Student: An exposed loop proline stands out at this site on the target, a Nudix hydrolase domain-containing protein. The target's sequence is: MFYEHKPMPAIQNIKVAVDAVVFGYEAKKISVLLIKRGVAPFKDSWALPGGLVMDDESLEDAVKRELKEETGVKFDYLEQLYSFGKLGRDPRNRVVSITYFGLVRPNHFTIKADTDANDVQWFSLDKLPELAFDHHTILSMAKDRLKAKLQYQPIGFDLLNKEFPFSDLENLYTTILEHKIDRRNFRKKILSFEIVEETDKIHQQGSGRPAKLFKFNKKKYDQLVQEGFHFEIKIV

The starting minibinder, 78 residues long, is: MSEEEEFERVAEEGLRLVKAGNKEAFLQLLRTLVEQGRRELGRAVLRYLIQNYPDDAYAVFGTYSDYKKIVDALYKDR

Predicted structure:
């Protein structure tokens, strides 16, 4: 049981994990998907979904697998956020986490905990529980990254209905940015990109005026992503 | 006292404290090592306890907030 010299290991012994910040948007509210840990260390604390990368999978496959296994959420794409490798961040092992973030509509999924998690829930960003490991730091960075990304590139069309009133897109932006925007300027910019198309359909929202419905032009959007958007949101 | 003898003494005391569930005394043991400039010894004892007695060590850690105090003290210069 001694602290004594041993032959130097021939192989580095650092484990790679993935963790994901999954933001949910619904009804003008933003939340994050957390799992309740079923095992020590930090049993019963809330944590980001994630786990170790296996020998025969990519990082992206690992994060998709962990999300499906631990929460039942499926994602076509998560954007890589950052690597977190502080010494001691995991008491079990020397672990570096390659982290991801993304956005989903919570009502499109039936969330289910798996064998390593006691529960899975959406939490409002205003009422976060204490998190295991350095996951609060990861989440804070992901929130800042999401806000910054929205100021340069119009994203989040997958969070809207196939056909949507333009105000739904405006509300998505104000909700995530936590700030009012210049709606005339925003509408003018979005329409100038030709990434949404007016339909012949009209939607009645309560007793207010009917609103025209729009749909997403994926081909044009993908082209502009490759060329780079020149997009700036004017806030008020 | 040799480094091996010092490690054995501190590891035995650390083990006794974690098996007793004595979080405050365990934290004080580690703080004393830090104050004496012996962070390496503290890290070695902590790794030893986690590797060989994980359930006892984890129970003493409690929440991440409590564990973070240990990590910050032992790894401050890293």
């Amino acid at each position: 049981m001694f602290y004594e010299h041993k032959p130097m290991p021939a192989i580095q012994n650092i484990k790679v994990a993935v963790d994901a910040v999954v933001f949910g948007y619904e009804a003008k509210k933003i939340s994050v998907l957390l799992i309740k840990r079923g095992v020590a260390p930090f049993k019963d604390s809330w944590a980001l979904p994630g786990g170790l990368v296996m020998d025969d999978e990519s990082l992206e496959d690992a994060v998709k697998r962990e999300l499906k296994e631990e929460t039942g959420v499926k994602f076509d794409y998560l954007e890589q956020l950052y690597s977190f490798g502080k010494l001691g961040r995991d008491p079990r092992n020397r672990v570096v986490s390659i982290t991801y973030f993304g956005l989903v509509r919570p009502n499109h999924f039936t969330i289910k905990a798996d064998t390593d998690a006691n529960d899975v829930q959406w939490f409002s960003l205003d009422k976060l529980p204490e998190l295991a490991f350095d996951h609060h730091t990861i989440l804070s960075m992901a929130k800042d990254r999401l806000k910054a990304k929205l100021q340069y590139q119009p994203i989040g069309f997958d969070l809207l209905n196939k056909e949507f009133p333009f105000s739904d897109l405006e509300n998505l932006y104000t909700t995530i940015l936590e700030h009012k925007i210049d709606r005339r300027n925003f509408r003018k910019k979005i329409l100038s990109f030709e990434i949404v198309e007016e339909t012949d359909k009209i939607h009645q929202q309560g007793s207010g005026r009917p609103a025209k419905l729009f749909k997403f032009n994926k081909k044009k959007y993908d082209q502009l992503v490759q060329e780079g958007f020149h997009f700036e949101i004017k806030i008020v | 006292m040799s480094e091996e003898e010092e490690f054995e003494r501190v590891a035995e005391e650390g083990l006794r404290l974690v098996k007793a569930g004595n979080k405050e005394a365990f934290l004080q043991l580690l703080r004393t090592l830090v104050e004496q400039g012996r962070r390496e010894l503290g890290r070695a004892v902590l790794r030893y306890l986690i590797q060989n007695y994980p359930d006892d060590a984890y129970a003493v850690f409690g929440t991440y907030s409590d564990y973070k105090k240990i990590v910050d003290a032992l790894y401050k210069d890293r």

How does it meet that proline?

Tutor: Binder residues I50, Y58, F61 and Y67 gather around it, at target position P91. Nearby, the binder's Y64 lies against target F42 and A132 to D134, while its tail rests on target L87. All structures and binding effects here are computed, and would take experiments to confirm. Each variant is compared with the template, the best design so far.

Student: What happens with E3->W and I50->Y in the binder?

Tutor: They are predicted to impair binding severely. Binder E3 has no stable contact and I50 touches target P91, but the variant has no reliable placement. Tyrosine may crowd the proline, though either swap could be responsible.

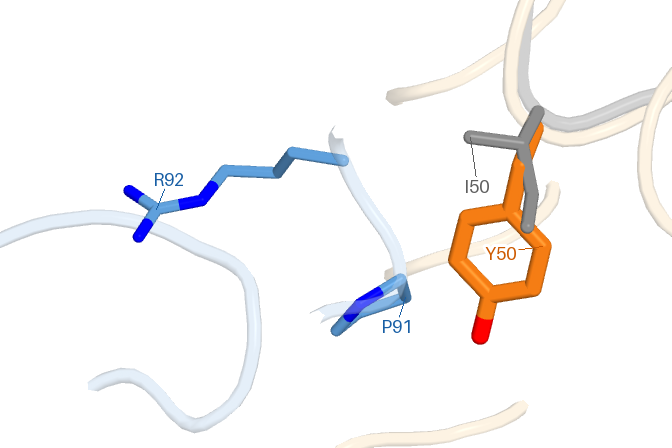
I50->Y is overlaid on the earlier pose, with the old side chain gray, the new orange, and target P91 and R92 blue. In every panel, a dashed line is a polar contact in that particular model; the discussion ignores those that don't recur across predictions.

Student: And I50->T with S65->A?

Tutor: The modelled interaction is about as strong as before. Threonine trades packing against target P91 for a hydrogen bond to its backbone, and binder Q51 and Y58 reach target R92. However, Y58 leaves P91, and position 65 loses its backbone hydrogen bond to target E130. Gains and losses may cancel.

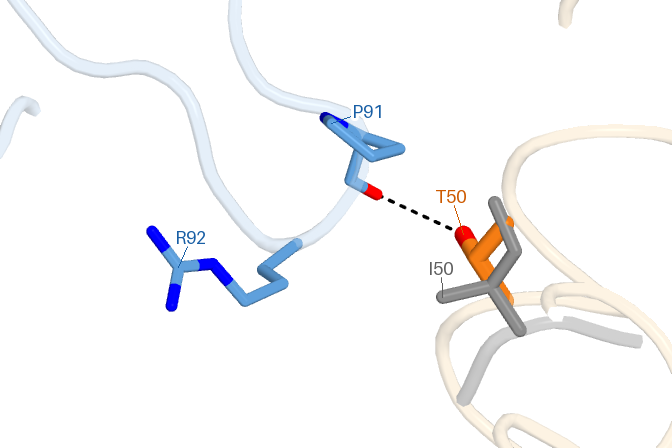
I50->T appears beside target P91 and R92.

Student: What about F61->K and Y64->W?

Tutor: The modelled interaction gets much weaker. The original rings sit against target P91 and the patch around F42, respectively. The variant finds no dependable pose, so its contacts cannot tell us which swap matters.

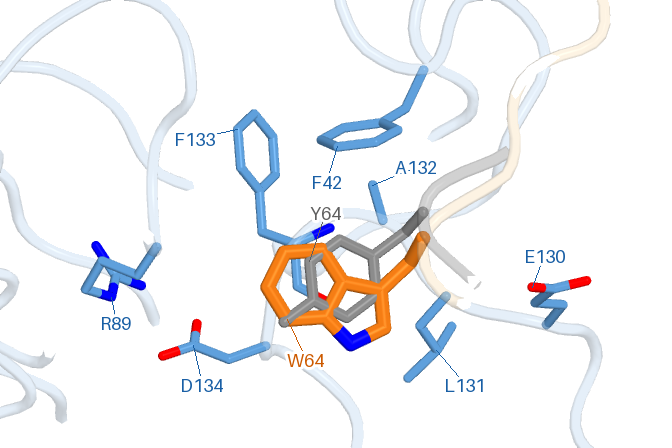
Y64->W is shown with target F42, R89 and E130 to D134.

Student: How do G62->V and Y75->W fare?

Tutor: Predicted binding hardly changes. Valine, like glycine, only grazes target F42. Tryptophan keeps the contact with target L87 and adds G88, but binder V71 lets go of G88, so packing seems merely redistributed.

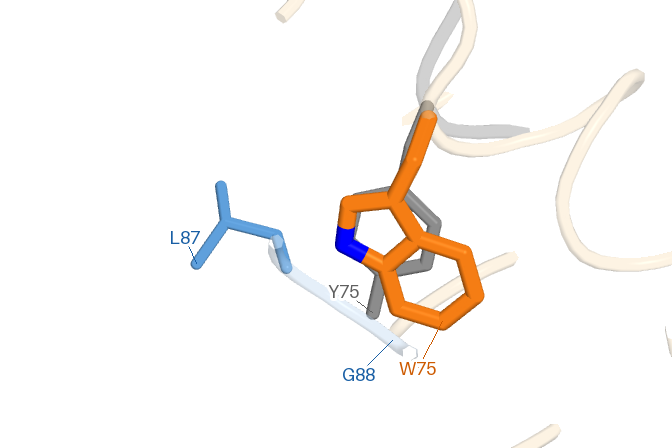
Y75->W appears with target L87 and G88.

Student: What do Y58->R and Y67->L do?

Tutor: They are predicted to impair binding greatly. Binder Y58 covers target A40, P41 and P91, while Y67 touches F42 and P91 and hydrogen-bonds to the G88 backbone. No convincing pose remains without them. Aromatic faces stack well on prolines, and neither replacement has one, which may explain the joint loss.

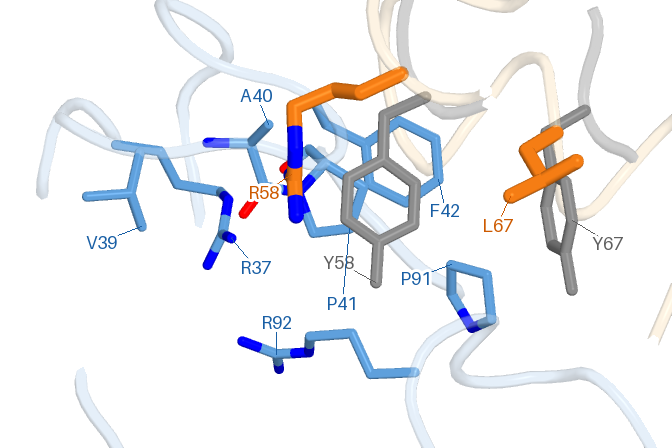
Y58->R and Y67->L are overlaid on the earlier pose, near target residues including A40, P41, F42 and P91.

Student: And Y64->W alone?

Tutor: It is predicted to improve binding, and this variant becomes the template. Tryptophan retains the contacts with target F42, A132, F133 and D134 and adds a hydrogen bond to the F133 backbone. Its broad ring and NH donor plausibly suit this patch. Elsewhere, binder Y75 gains target G88 and binder F61 leaves P91. In hindsight, the loss with F61->K and Y64->W probably involves the lysine, perhaps through a charge placed among nonpolar groups.

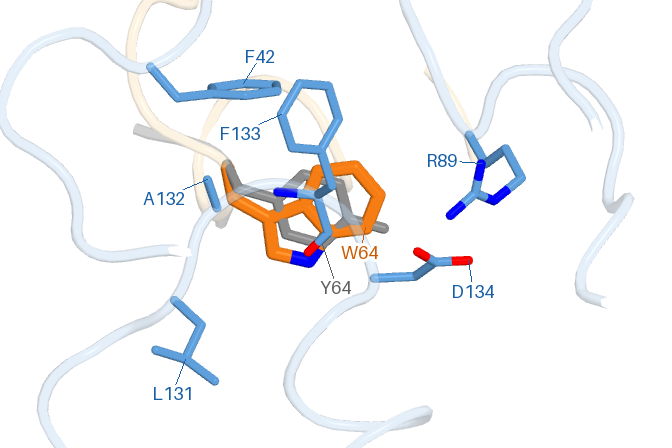
Y64->W is drawn among target F42, R89 and L131 to D134.

Student: What follows from W64->Q with S65->K?

Tutor: A much weaker modelled interaction. Glutamine still hydrogen-bonds to the target's F133 backbone and touches F42, along with E130, but the packing against A132 to D134 disappears. Lysine only skims E130, as serine does in this template. The hydrogen bond seems insufficient without the ring, although lysine may share the blame.

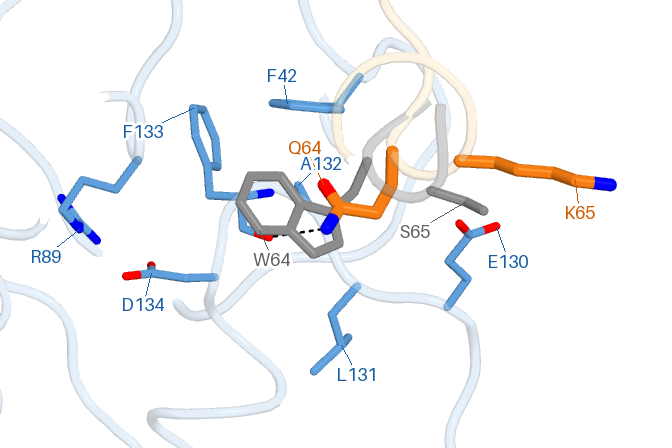
W64->Q and S65->K appear with target F42, R89 and E130 to D134.

Student: How about E4->Y and Y75->W?

Tutor: The pair is predicted to impair binding sharply. Binder position 4 loses its contact with target F2, while tryptophan meets target L87 and G88 just as tyrosine does. Y75->W appears in a neutral pair earlier, which casts suspicion on E4->Y, but the template differs.

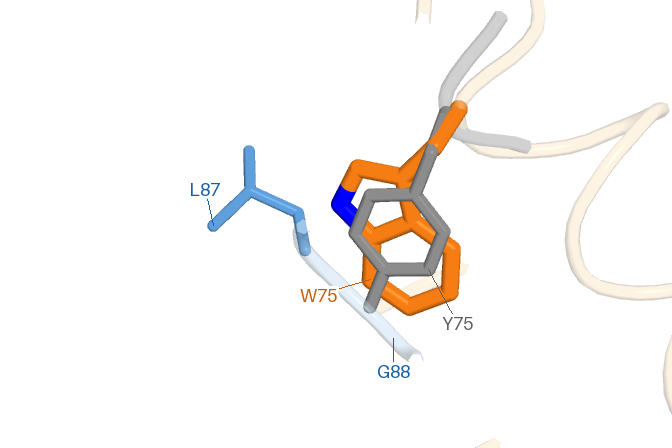
Y75->W is shown beside target L87 and G88.

Student: What comes of G62->P and D66->E?

Tutor: The modelled interaction gets stronger, and both swaps enter the template. Proline gives up glycine's backbone hydrogen bond with target F42 and only brushes F42 and S45. Neither acid at position 66 holds a contact. Yet binder F61 regains target P91, and binder S65 gains a hydrogen bond to target E130. Proline may stiffen the loop and position its neighbours, or glutamate may steady the adjoining helix.

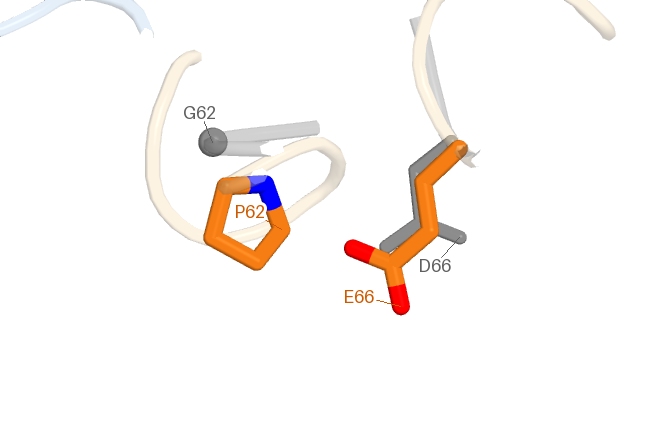
G62->P and D66->E are shown with no target residue near enough to draw.

Student: And R47->P?

Tutor: It leaves predicted binding essentially level, so the template stays. Arginine's glancing contact with the target's E4 disappears, and binder F7 comes off target F2. Proline usually disturbs helices, and the contacts don't explain its tolerance here.

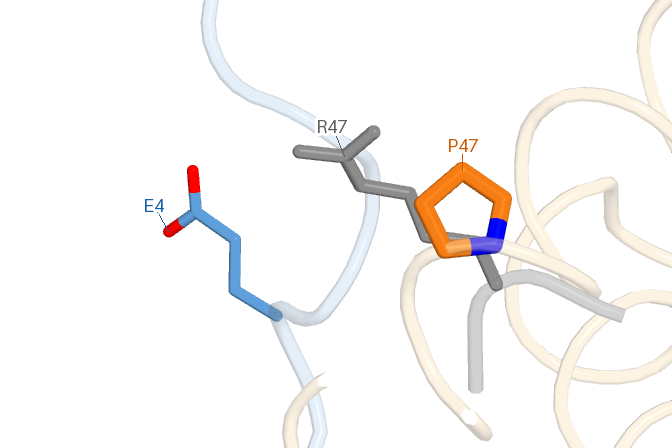
R47->P appears with the target's E4.

Student: What about E4->K and I50->L in the binder?

Tutor: Again, the modelled interaction scarcely changes. Lysine loosens the contact with target Y3, while leucine preserves nonpolar packing against P91. Binder Y58 and V71 gain contacts as F61, Y67 and Y75 lose some, possibly an even trade.

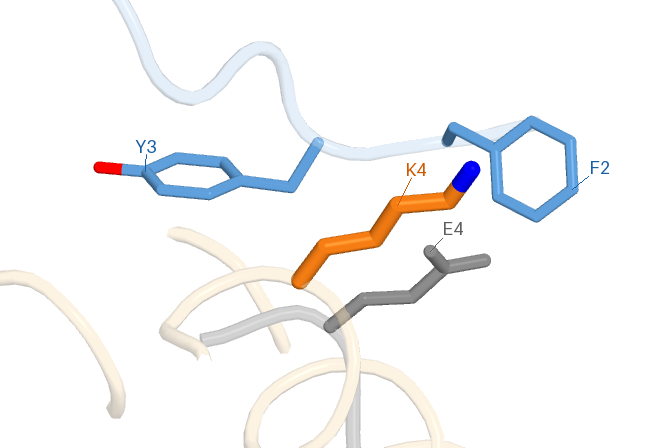
E4->K is drawn with target F2 and Y3.

Student: How do F7->Y and Y75->A turn out?

Tutor: They are predicted to impair binding substantially. Binder position 7 loses target F2, and alanine lacks tyrosine's contacts with target L87 and G88. The pose shifts, and binder F61 leaves P91. Since losing F7's contact is tolerated with R47->P, removing the Y75 ring is the likelier cause, though it isn't isolated.

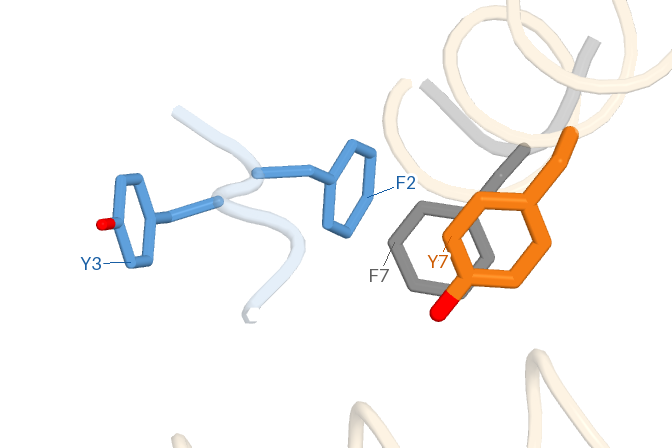
F7->Y appears alongside target F2 and Y3.

Student: And K76->P with R78->Q?

Tutor: These are predicted to improve binding, and both join the template. Neither old residue has a lasting contact at this stage. Glutamine now lies against target K86 and L87 and hydrogen-bonds to the L87 backbone. Binder V71 regains target G88, while F7 leaves target F2. A neutral amide may sit beside K86 more comfortably than positive arginine, and proline, without a contact itself, may help shape the tail.

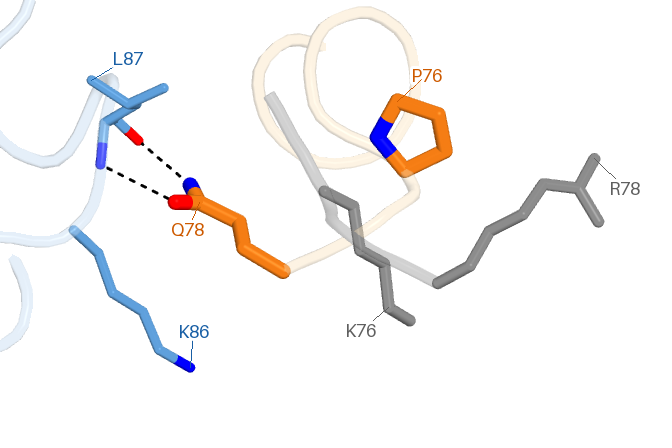
R78->Q and K76->P are shown near target K86 and L87, with the old binder overlaid on the new pose.

Student: What is the effect of S65->R and Q78->M?

Tutor: The modelled interaction gets weaker. Arginine forms a salt bridge with target E130 in place of serine's hydrogen bonding. Methionine loses glutamine's hold on target K86 and L87, and binder V71 slips off G88. The new charge pair apparently cannot cover these losses.

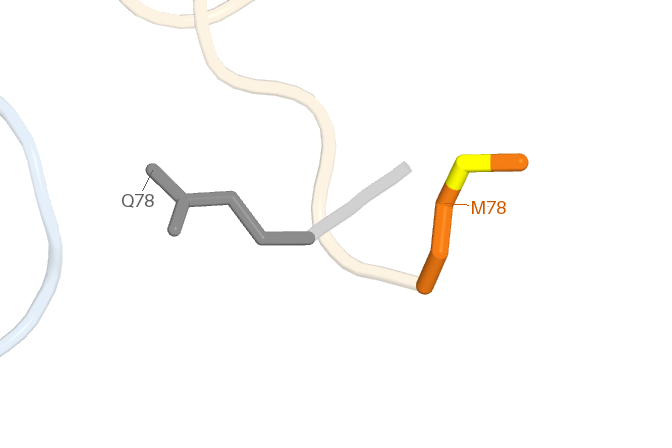
Q78->M is shown with the old binder overlaid on the new pose and no target residue within drawing range.

Student: And F61->Y with Q78->D?

Tutor: This variant is predicted to impair binding. Tyrosine only grazes target F42, whereas phenylalanine rests on P91. Aspartate keeps none of glutamine's contacts, and binder Y67 loses its packing and hydrogen bond with target G88. The added hydroxyl may unsettle the aromatic cluster, or aspartate may be too short and lack the needed donor.

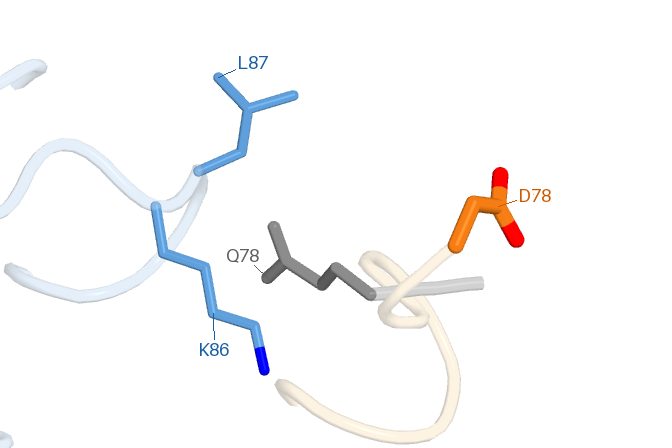
Q78->D appears with target K86 and L87.

Student: Which design comes out best overall?

Tutor: The template carrying G62->P, Y64->W, D66->E, K76->P and R78->Q, with a modelled interaction far stronger than at the start. Its sequence is: MSEEEEFERVAEEGLRLVKAGNKEAFLQLLRTLVEQGRRELGRAVLRYLIQNYPDDAYAVFPTWSEYKKIVDALYPDQ

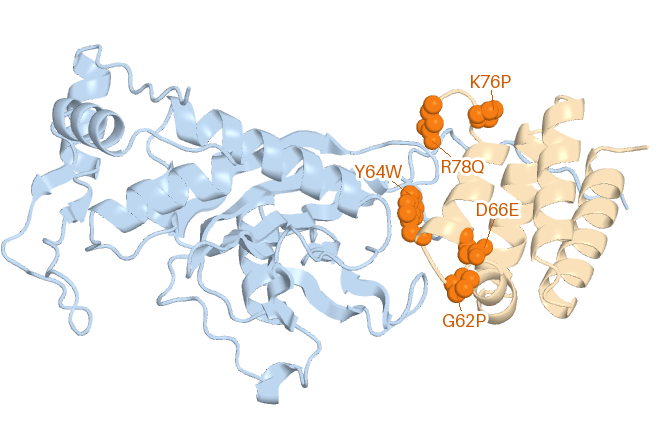
The whole final complex shows the target in pale blue and the binder in pale orange, with side chains that differ from the start as orange spheres.

Student: So what does this target want from a binder?

Tutor: The predictions favor a nonpolar cradle for target P91, made of an aliphatic side chain at binder position 50 and the rings of Y58, F61 and Y67. Threonine at 50 is also tolerated in one pair. The clearest single preference is tryptophan at 64, against target F42 and A132 to D134.

They also favor neutral hydrogen-bonding partners for the target's loops: binder W64 for F133, S65 for E130, Y67 for G88 and Q78 for L87. Binder V71 and a ring at 75 cover target G88 and L87. Prolines at 62 and 76 and glutamate at 66 may support this arrangement, though each arrives in a pair.

The warnings likewise come from paired swaps. The predictions argue against removing the rings at 58, 64, 67 or 75, putting a bulky ring at 50, adding polarity at 61, introducing long positive side chains at 65, or exchanging the amide at 78 for methionine or aspartate.